Biochemist: The target is a lysidine-tRNA(Ile) synthetase C-terminal domain-containing protein from unclassified Candidatus Rokubacteria.

Target sequence: MSGPRLRLSTRRAPALAPRTLVPPARLALPEIGRTLEARVLDARDYAIPRGPDRVAFDADALPGALAVRCRRAGDRFTPFGGGERRLKTFLIDAKVPRWERGRVPLVEAAGAILWVAGFRRGALAPVTAASRRVLELALSPPALPR

Starting antibody Fv, numbered sequentially along each chain: VH: QVQLQESGPGLVKPSETLSLTCTVSGGSISSSDYGWGWIRQPPGKGLEWIGSIYYDRSTNYNPSLKSRVTISVDTSKNQFSLKMNSMTAADTAVYYCARIDQFYEIGGIIYDGLTFDYWGQGTLVTVSS VL: QSALTQPPSVSGAPGQRVAISCTGSSASDERYGFIHWYQQLPRTAPKLLIYGSKGRTSGVPDRFSGSQSGTSASLVITGLQPEDEADYFCQSYDTIKNITVFGTGTKVTVL

This is the structural model for those sequences.
Amino acid sequence: MSGPRLRLSTRRAPALAPRTLVPPARLALPEIGRTLEARVLDARDYAIPRGPDRVAFDADALPGALAVRCRRAGDRFTPFGGGERRLKTFLIDAKVPRWERGRVPLVEAAGAILWVAGFRRGALAPVTAASRRVLELALSPPALPR
Amino acid sequence: QVQLQESGPGLVKPSETLSLTCTVSGGSISSSDYGWGWIRQPPGKGLEWIGSIYYDRSTNYNPSLKSRVTISVDTSKNQFSLKMNSMTAADTAVYYCARIDQFYEIGGIIYDGLTFDYWGQGTLVTVSS
Amino acid sequence: QSALTQPPSVSGAPGQRVAISCTGSSASDERYGFIHWYQQLPRTAPKLLIYGSKGRTSGVPDRFSGSQSGTSASLVITGLQPEDEADYFCQSYDTIKNITVFGTGTKVTVL
């Protein structure tokens, strides 16, 4: 067999490109092979399944447009029930694998991180007794292997 | 069924550091469903939240105490701990550890919450020379 | 101040109704989450009694009920029993300051 002209291709997994999310919507994230789904629901009949891939917020406490992006240097995050902290330290302490940290979707509302998708909801816009509408965010399919 | 038990000294001298440990049994301190809190009650007075810690090591503290409080976890022993520096007589209290449920359910509907659903029996800490 | 104010004490005879209020001191500028209630029997640890403003913890009699409107909440005990003599605390999460707040506490005396 003659010697082929074989070229080695180096491809790095693409970083998550920034996007706008206007609920209700389905937002494809092909860089990570997942879809971010946003639904607006009546709070009276809402039931949140437990799990890291689905979260709920008071829709009326949020802006109509959200941002979806990857992390940036200097990002800060306030976990629900916790205090504000550097996102970098949060990702380490939550045991997010190093190779995944730049690919974790961050849902942002008015400059603040609302959800570290698949890992931890932020402290903003909790569902309360006064809530009328719920914004549900869901990440599908299940997380990629580590 | 989850159970919590405080342990540590009952007597602390003024200016010294209080160190308390809460041992959790019947559940995992590493669960992402729960947080772990310290609450104190001076004799004859109300409850004061000291601070909380979660599986991801996120902490939050009462602003009036923040400068002298550290809460930590030891997952190998299924324990979390309180250190409080610079103790004074005003810090004499019963100290409770408690589990924090980040959610609660009413009639099949799940709500955001931060309830203290299981408590230790409490331990009296007296600050005296 | 981020505080939940309760009356220091209430009293009633057996069989009567008592109500305990829980009110946010800075309600106009702050938004509390759901109000939860704890019962502390003499010489015991507090116990979660009512959660999410109205949910009863397992084993709590239906004579205990809770309600909430905004930053104001109420715990009502109907058919008051001698064993209801205890301290009662409300608690919430201050969603603006991102901290846990307990109420000032109410002693219920059964006459």
């Amino acid at each position: 067999m003659s010697g082929p002209r074989l070229r080695l291709s180096t491809r790095r997994a693409p970083a998550l490109a920034p996007r706008t999310l206007v609920p209700p919507a389905r937002l494809a994230l092909p860089e990570i092979g997942r879809t971010l789904e946003a639904r607006v629901l009546d709070a009276r009949d809402y039931a949140i399944p437990r799990g890291p891939d689905r979260v709920a917020f008071d829709a009326d406490a949020l802006p109509g447009a959200l941002a979806v992006r990857c992390r940036r240097a200097g990002d800060r995050f306030t976990p629900f029930g916790g205090g504000e902290r550097r996102l970098k330290t949060f990702l380490i302490d939550a045991k997010v694998p190093r190779w995944e940290r730049g690919r974790v979707p961050l849902v942002e509302a008015a400059g603040a991180i609302l959800w570290v998708a698949g890992f931890r909801r932020g402290a903003l816009a909790p569902v309360t007794a006064a809530s009328r509408r719920v914004l549900e965010l869901a990440l599908s399919p299940p997380a990629l292997p580590r | 069924q989850v159970q919590l038990q405080e342990s540590g000294p009952g007597l602390v001298k003024p200016s010294e550091t209080l160190s308390l440990t809460c041992t959790v049994s019947g559940g995992s301190i590493s669960s992402s469903d729960y947080g772990w809190g310290w609450i104190r009650q001076p004799p004859g007075k109300g409850l004061e939240w000291i601070g909380s810690i979660y599986y991801d090591r996120s902490t939050n503290y009462n602003p009036s105490l923040k400068s002298r409080v550290t809460i930590s976890v030891d997952t190998s022993k299924n324990q979390f701990s309180l250190k409080m520096n610079s103790m004074t007589a005003a810090d004499t209290a019963v100290y409770y550890c408690a589990r924090i449920d980040q959610f609660y359910e009413i009639g099949g509907i799940i709500y955001d919450g931060l309830t203290f659903d299981y408590w230790g029996q409490g331990t009296l800490v007296t600050v005296s020379s | 101040q981020s505080a939940l104010t309760q009356p220091p004490s209430v009293s009633g005879a057996p069989g009567q109704r008592v109500a305990i209020s829980c009110t946010g001191s800075s309600a106009s500028d702050e938004r509390y989450g759901f109000i939860h209630w704890y019962q502390q029997l003499p010489r015991t640890a507090p116990k979660l009694l009512i959660y999410g403003s109205k949910g009863r913890t397992s084993g709590v009699p239906d004579r205990f009920s809770g309600s909430q409107s905004g930053t104001s909440a109420s715990l009502v005990i109907t058919g008051l029993q001698p064993e209801d003599e205890a301290d009662y605390f409300c608690q919430s999460y201050d969603t603006i300051k991102n901290i846990t707040v307990f109420g000032t506490g109410t002693k219920v005396t059964v006459l």

Structural biologist: Every structure here, and every rise, fall or tie, is a computational estimate rather than a measurement.

Biochemist: The first round makes two VH replacements, Y to F at position 54 and G to S at position 113. What happens?

Structural biologist: Computed binding goes up, and the pair becomes the running best. In CDR-H2, VH F54 keeps tyrosine's contact with target G81 and adds target R120. In CDR-H3, VH S113 only grazes target F80, as glycine does. Nearby VH I109 and I110 gain contacts, while VH D33 loses its salt bridge to target R50. Neither replacement can take the credit alone.

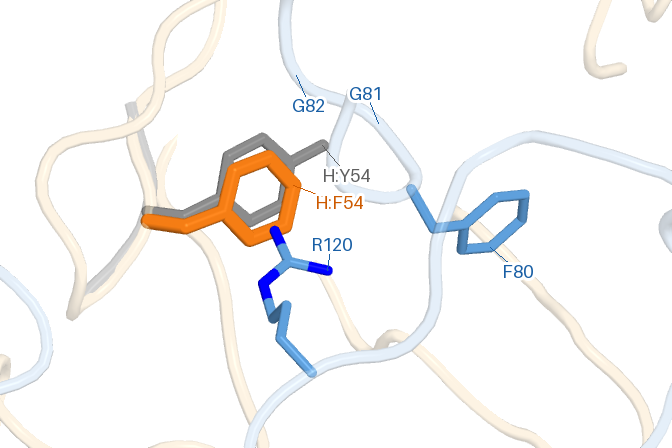
VH Y to F at position 54 beside target F80, G81, G82 and R120, with the old side chain gray, the new one orange and target residues blue. Only one of the repeated predictions is pictured each time, with dashes for its possible hydrogen bonds; some don't hold up in repeat predictions, and the text doesn't count them.

Biochemist: What about S to N at VH position 113, with D to G at VL position 29?

Structural biologist: Computed binding holds level, so the running best stays. VH N113 still just brushes target F80, and VL G29 gives up a faint contact with target A130. Both positions seem peripheral.

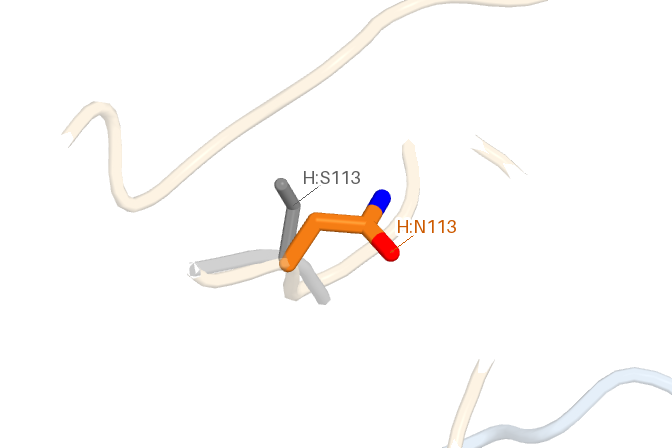
VH S to N at position 113, with no target residue near enough to draw.

Biochemist: And Y to F at VH position 111?

Structural biologist: It ties in silico and is not kept. Tyrosine skims target A43 and V127, while phenylalanine rests against V127. The hydroxyl apparently contributes little.

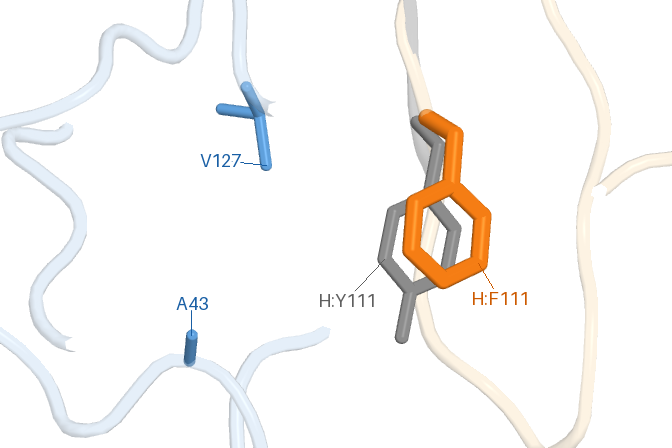
VH Y to F at position 111, with target A43 and V127.

Biochemist: How does L to M at VH position 114 fare?

Structural biologist: It underperforms the running best in silico. Both side chains lie against target F80 and G81, and other residues even gain contacts, so the contacts don't explain the drop. Perhaps branched leucine fits better than flexible methionine.

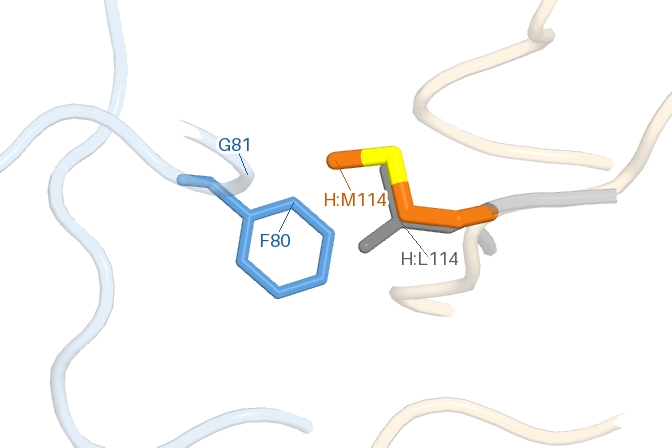
VH L to M at position 114, with target F80 and G81.

Biochemist: Next come L to K at VH position 114 and T to A at VL position 95.

Structural biologist: Computed binding falls sharply, and no reliable bound arrangement emerges. In the running best, VH L114 covers target F80 and G81, and VL T95 meets target P126. A charge against that aromatic patch could be costly, but the smaller alanine may share the blame.

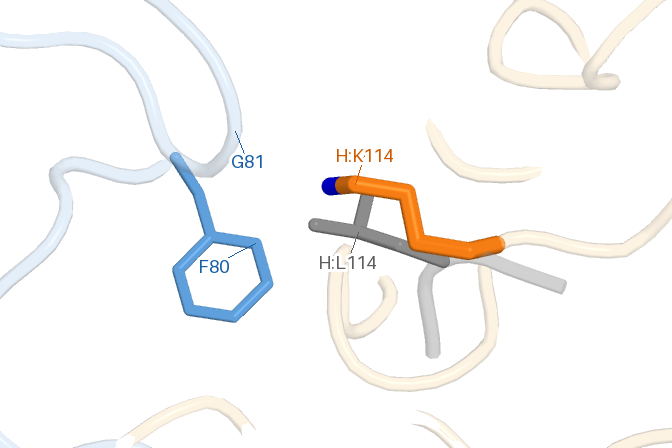
VH L to K at position 114, with target F80 and G81.

Biochemist: What does E to R at VL position 30 do?

Structural biologist: It outperforms the running best in silico and is carried forward. This CDR-L1 glutamate hardly reaches target T128 and A130, whereas arginine forms a salt bridge with target D58. Reversing the charge near an acidic residue probably explains the gain. VL D29 also settles against target A130.

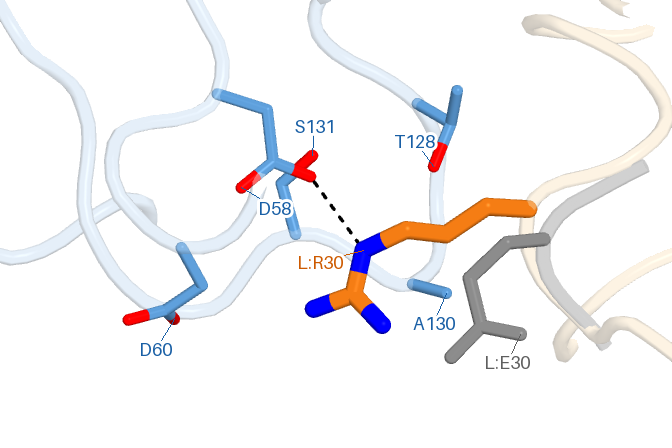
VL E to R at position 30, with target D58, D60, T128 and A130.

Biochemist: And S to Y at VH position 58?

Structural biologist: Computed binding goes down steeply. Serine sits against target P79 and hydrogen-bonds to target R85. Tyrosine touches more residues and bonds to the backbone of target G83, but drops the R85 hydrogen bond. Its neighbours lose backbone hydrogen bonds too: VH D56 with target R85, and VH T59 with target G83. The bulky ring likely disrupts a close fit between loops.

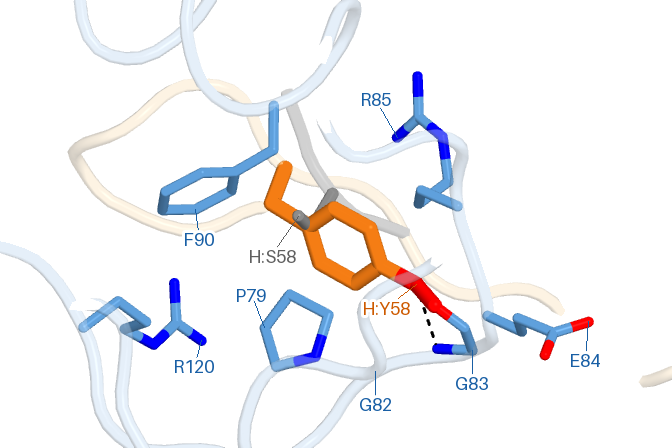
VH S to Y at position 58, with target P79, G82, G83 and R85.

Biochemist: Take two VH replacements together, R to K at position 57 and D to G at position 112.

Structural biologist: Computed binding barely moves, and neither is kept. Lysine retains arginine's contact with target D93 without its close approach to the like-charged target K95. Glycine gives up aspartate's salt bridge to target R121 and most contact with target F80. Either the effects cancel or that bridge matters little.

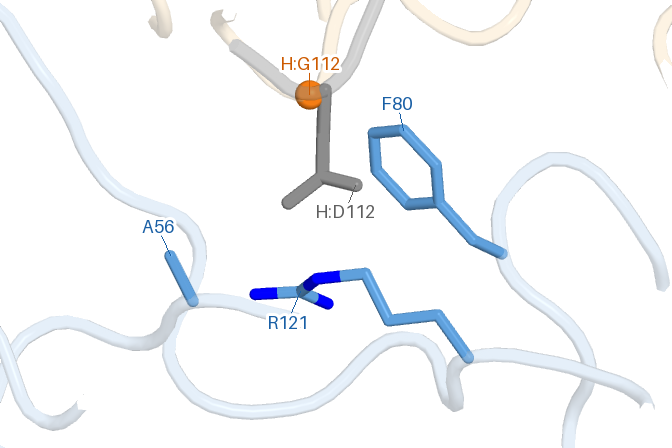
VH D to G at position 112, with target A56, F80 and R121.

Biochemist: What about F to Y at VH position 54, restoring the original residue?

Structural biologist: The two are on a par in silico, so phenylalanine stays. Both rings contact target G81 and R120. This hints that the first round's gain owes something to VH S113, although the background now differs.

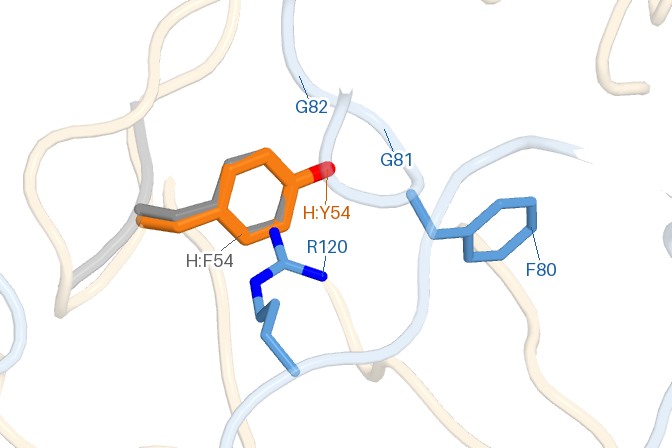
VH F to Y at position 54, with target F80, G81, G82 and R120.

Biochemist: How about F to D at VL position 34?

Structural biologist: Computed binding goes up, giving a new running best. Phenylalanine lies along target V127, T128 and A129. Aspartate keeps the latter two and adds a hydrogen bond to the A129 backbone, while VH Y111 gains contact with target T128. A few contacts elsewhere disappear, but this loop's backbone seems to suit a small polar partner.

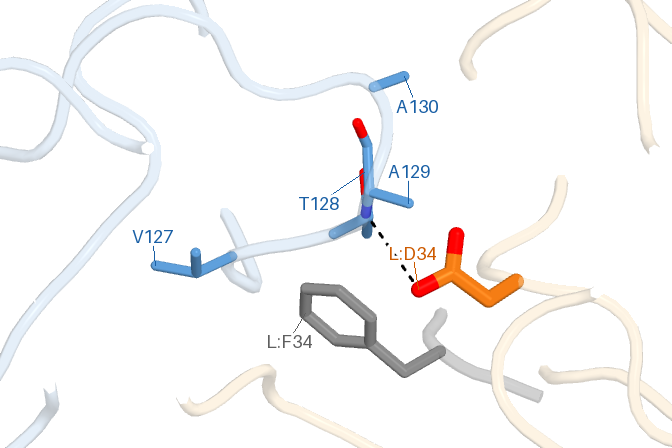
VL F to D at position 34, with target V127, T128, A129 and A130.

Biochemist: And Y to I at VH position 104?

Structural biologist: It makes no clear difference in silico and is set aside. Tyrosine only brushes target A129, and isoleucine has no lasting contact, so this position probably adds little directly.

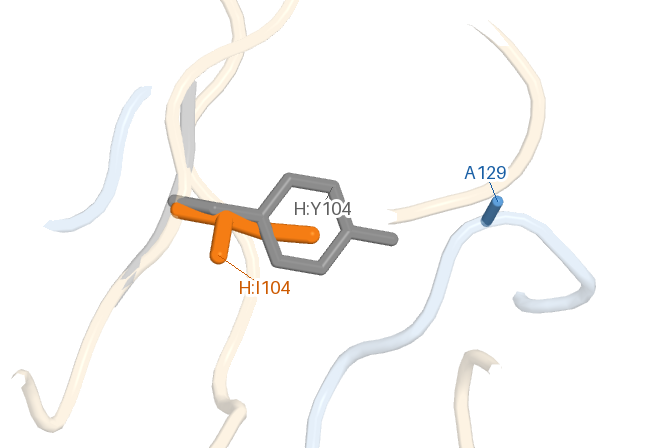
VH Y to I at position 104, with target A129.

Biochemist: Now two in VH, N to D at position 60 and D to E at position 112.

Structural biologist: The pair underperforms in silico by a wide margin. VH D60 stays against target G82 and G83 but loses asparagine's hydrogen bond to the target G81 backbone. VH E112 keeps the bridge to target R121 and the bonds to target V127, and also reaches target I48. A carboxylate facing backbone carbonyls might be unfavorable, or the longer glutamate might crowd its site; this round can't separate them.

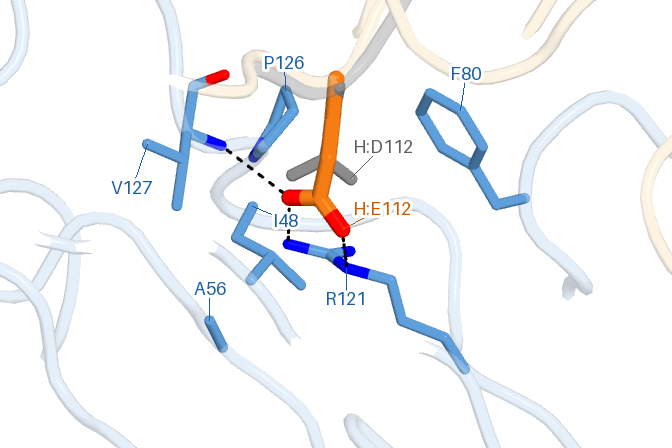
VH D to E at position 112, with target I48, F80, R121, P126 and V127.

Biochemist: What does N to G at VH position 60 do alone?

Structural biologist: Computed binding is essentially unchanged, so asparagine stays. Glycine also loses the bond to target G81 and only skims that loop, while VL Y93, T95 and N98 pick up contacts. Losing that bond is therefore unlikely to explain the previous drop by itself.

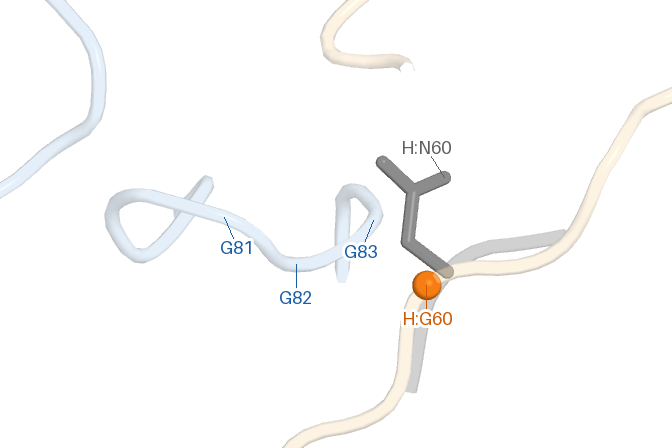
VH N to G at position 60, with target G81, G82 and G83.

Biochemist: And D to Y at VH position 112, with N to H at VL position 98?

Structural biologist: Computed binding goes down. VH Y112 spreads onto target I48 and A56 but loses the bridge to target R121 and one hydrogen bond to target V127. VL H98 trades a bond to the target G82 backbone for contact with target T78 and A123. The extra packing apparently doesn't compensate, though either replacement could be responsible.

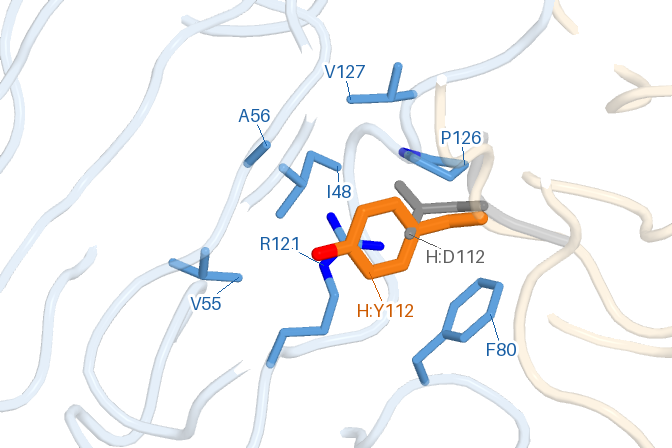
VH D to Y at position 112, with target I48, A56, F80, R121, P126 and V127.

Biochemist: Which design is best overall?

Structural biologist: The one carrying VH F54 and S113 with VL R30 and D34. It far outperforms the start in silico, with a confidently predicted interface.

Final sequences: VH: QVQLQESGPGLVKPSETLSLTCTVSGGSISSSDYGWGWIRQPPGKGLEWIGSIFYDRSTNYNPSLKSRVTISVDTSKNQFSLKMNSMTAADTAVYYCARIDQFYEIGGIIYDSLTFDYWGQGTLVTVSS VL: QSALTQPPSVSGAPGQRVAISCTGSSASDRRYGDIHWYQQLPRTAPKLLIYGSKGRTSGVPDRFSGSQSGTSASLVITGLQPEDEADYFCQSYDTIKNITVFGTGTKVTVL

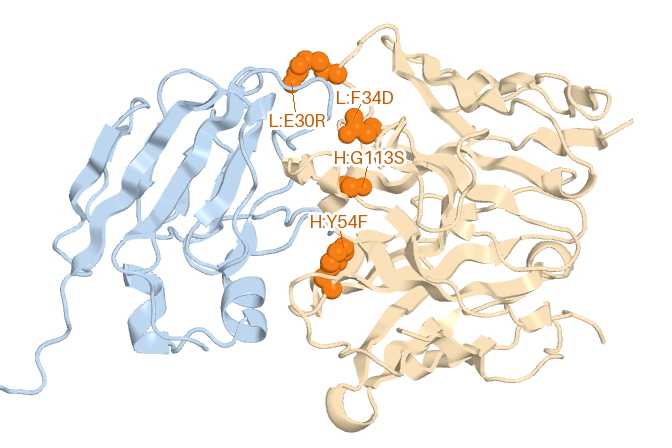
The whole final complex, with the target pale blue, the binder pale orange and side chains that differ from the start as orange spheres.

Biochemist: So what does this target want from a binder?

Structural biologist: The predictions favor a close fit around the target loop from P79 to R85, with leucine at VH 114 against target F80 and G81, small polar serine at VH 58, and either aromatic ring at VH 54. They also favor a positive charge at VL 30 for target D58, and aspartate at VL 34 for the target A129 backbone. VH D56 and D112 pair with target R120 and R121, although the latter bridge may be dispensable.

Avoid tyrosine at VH 58 and methionine at VH 114. On the less certain evidence of paired replacements, be wary of lysine at VH 114, aspartate at VH 60 and larger side chains at VH 112. More contacts alone do not ensure better predicted binding.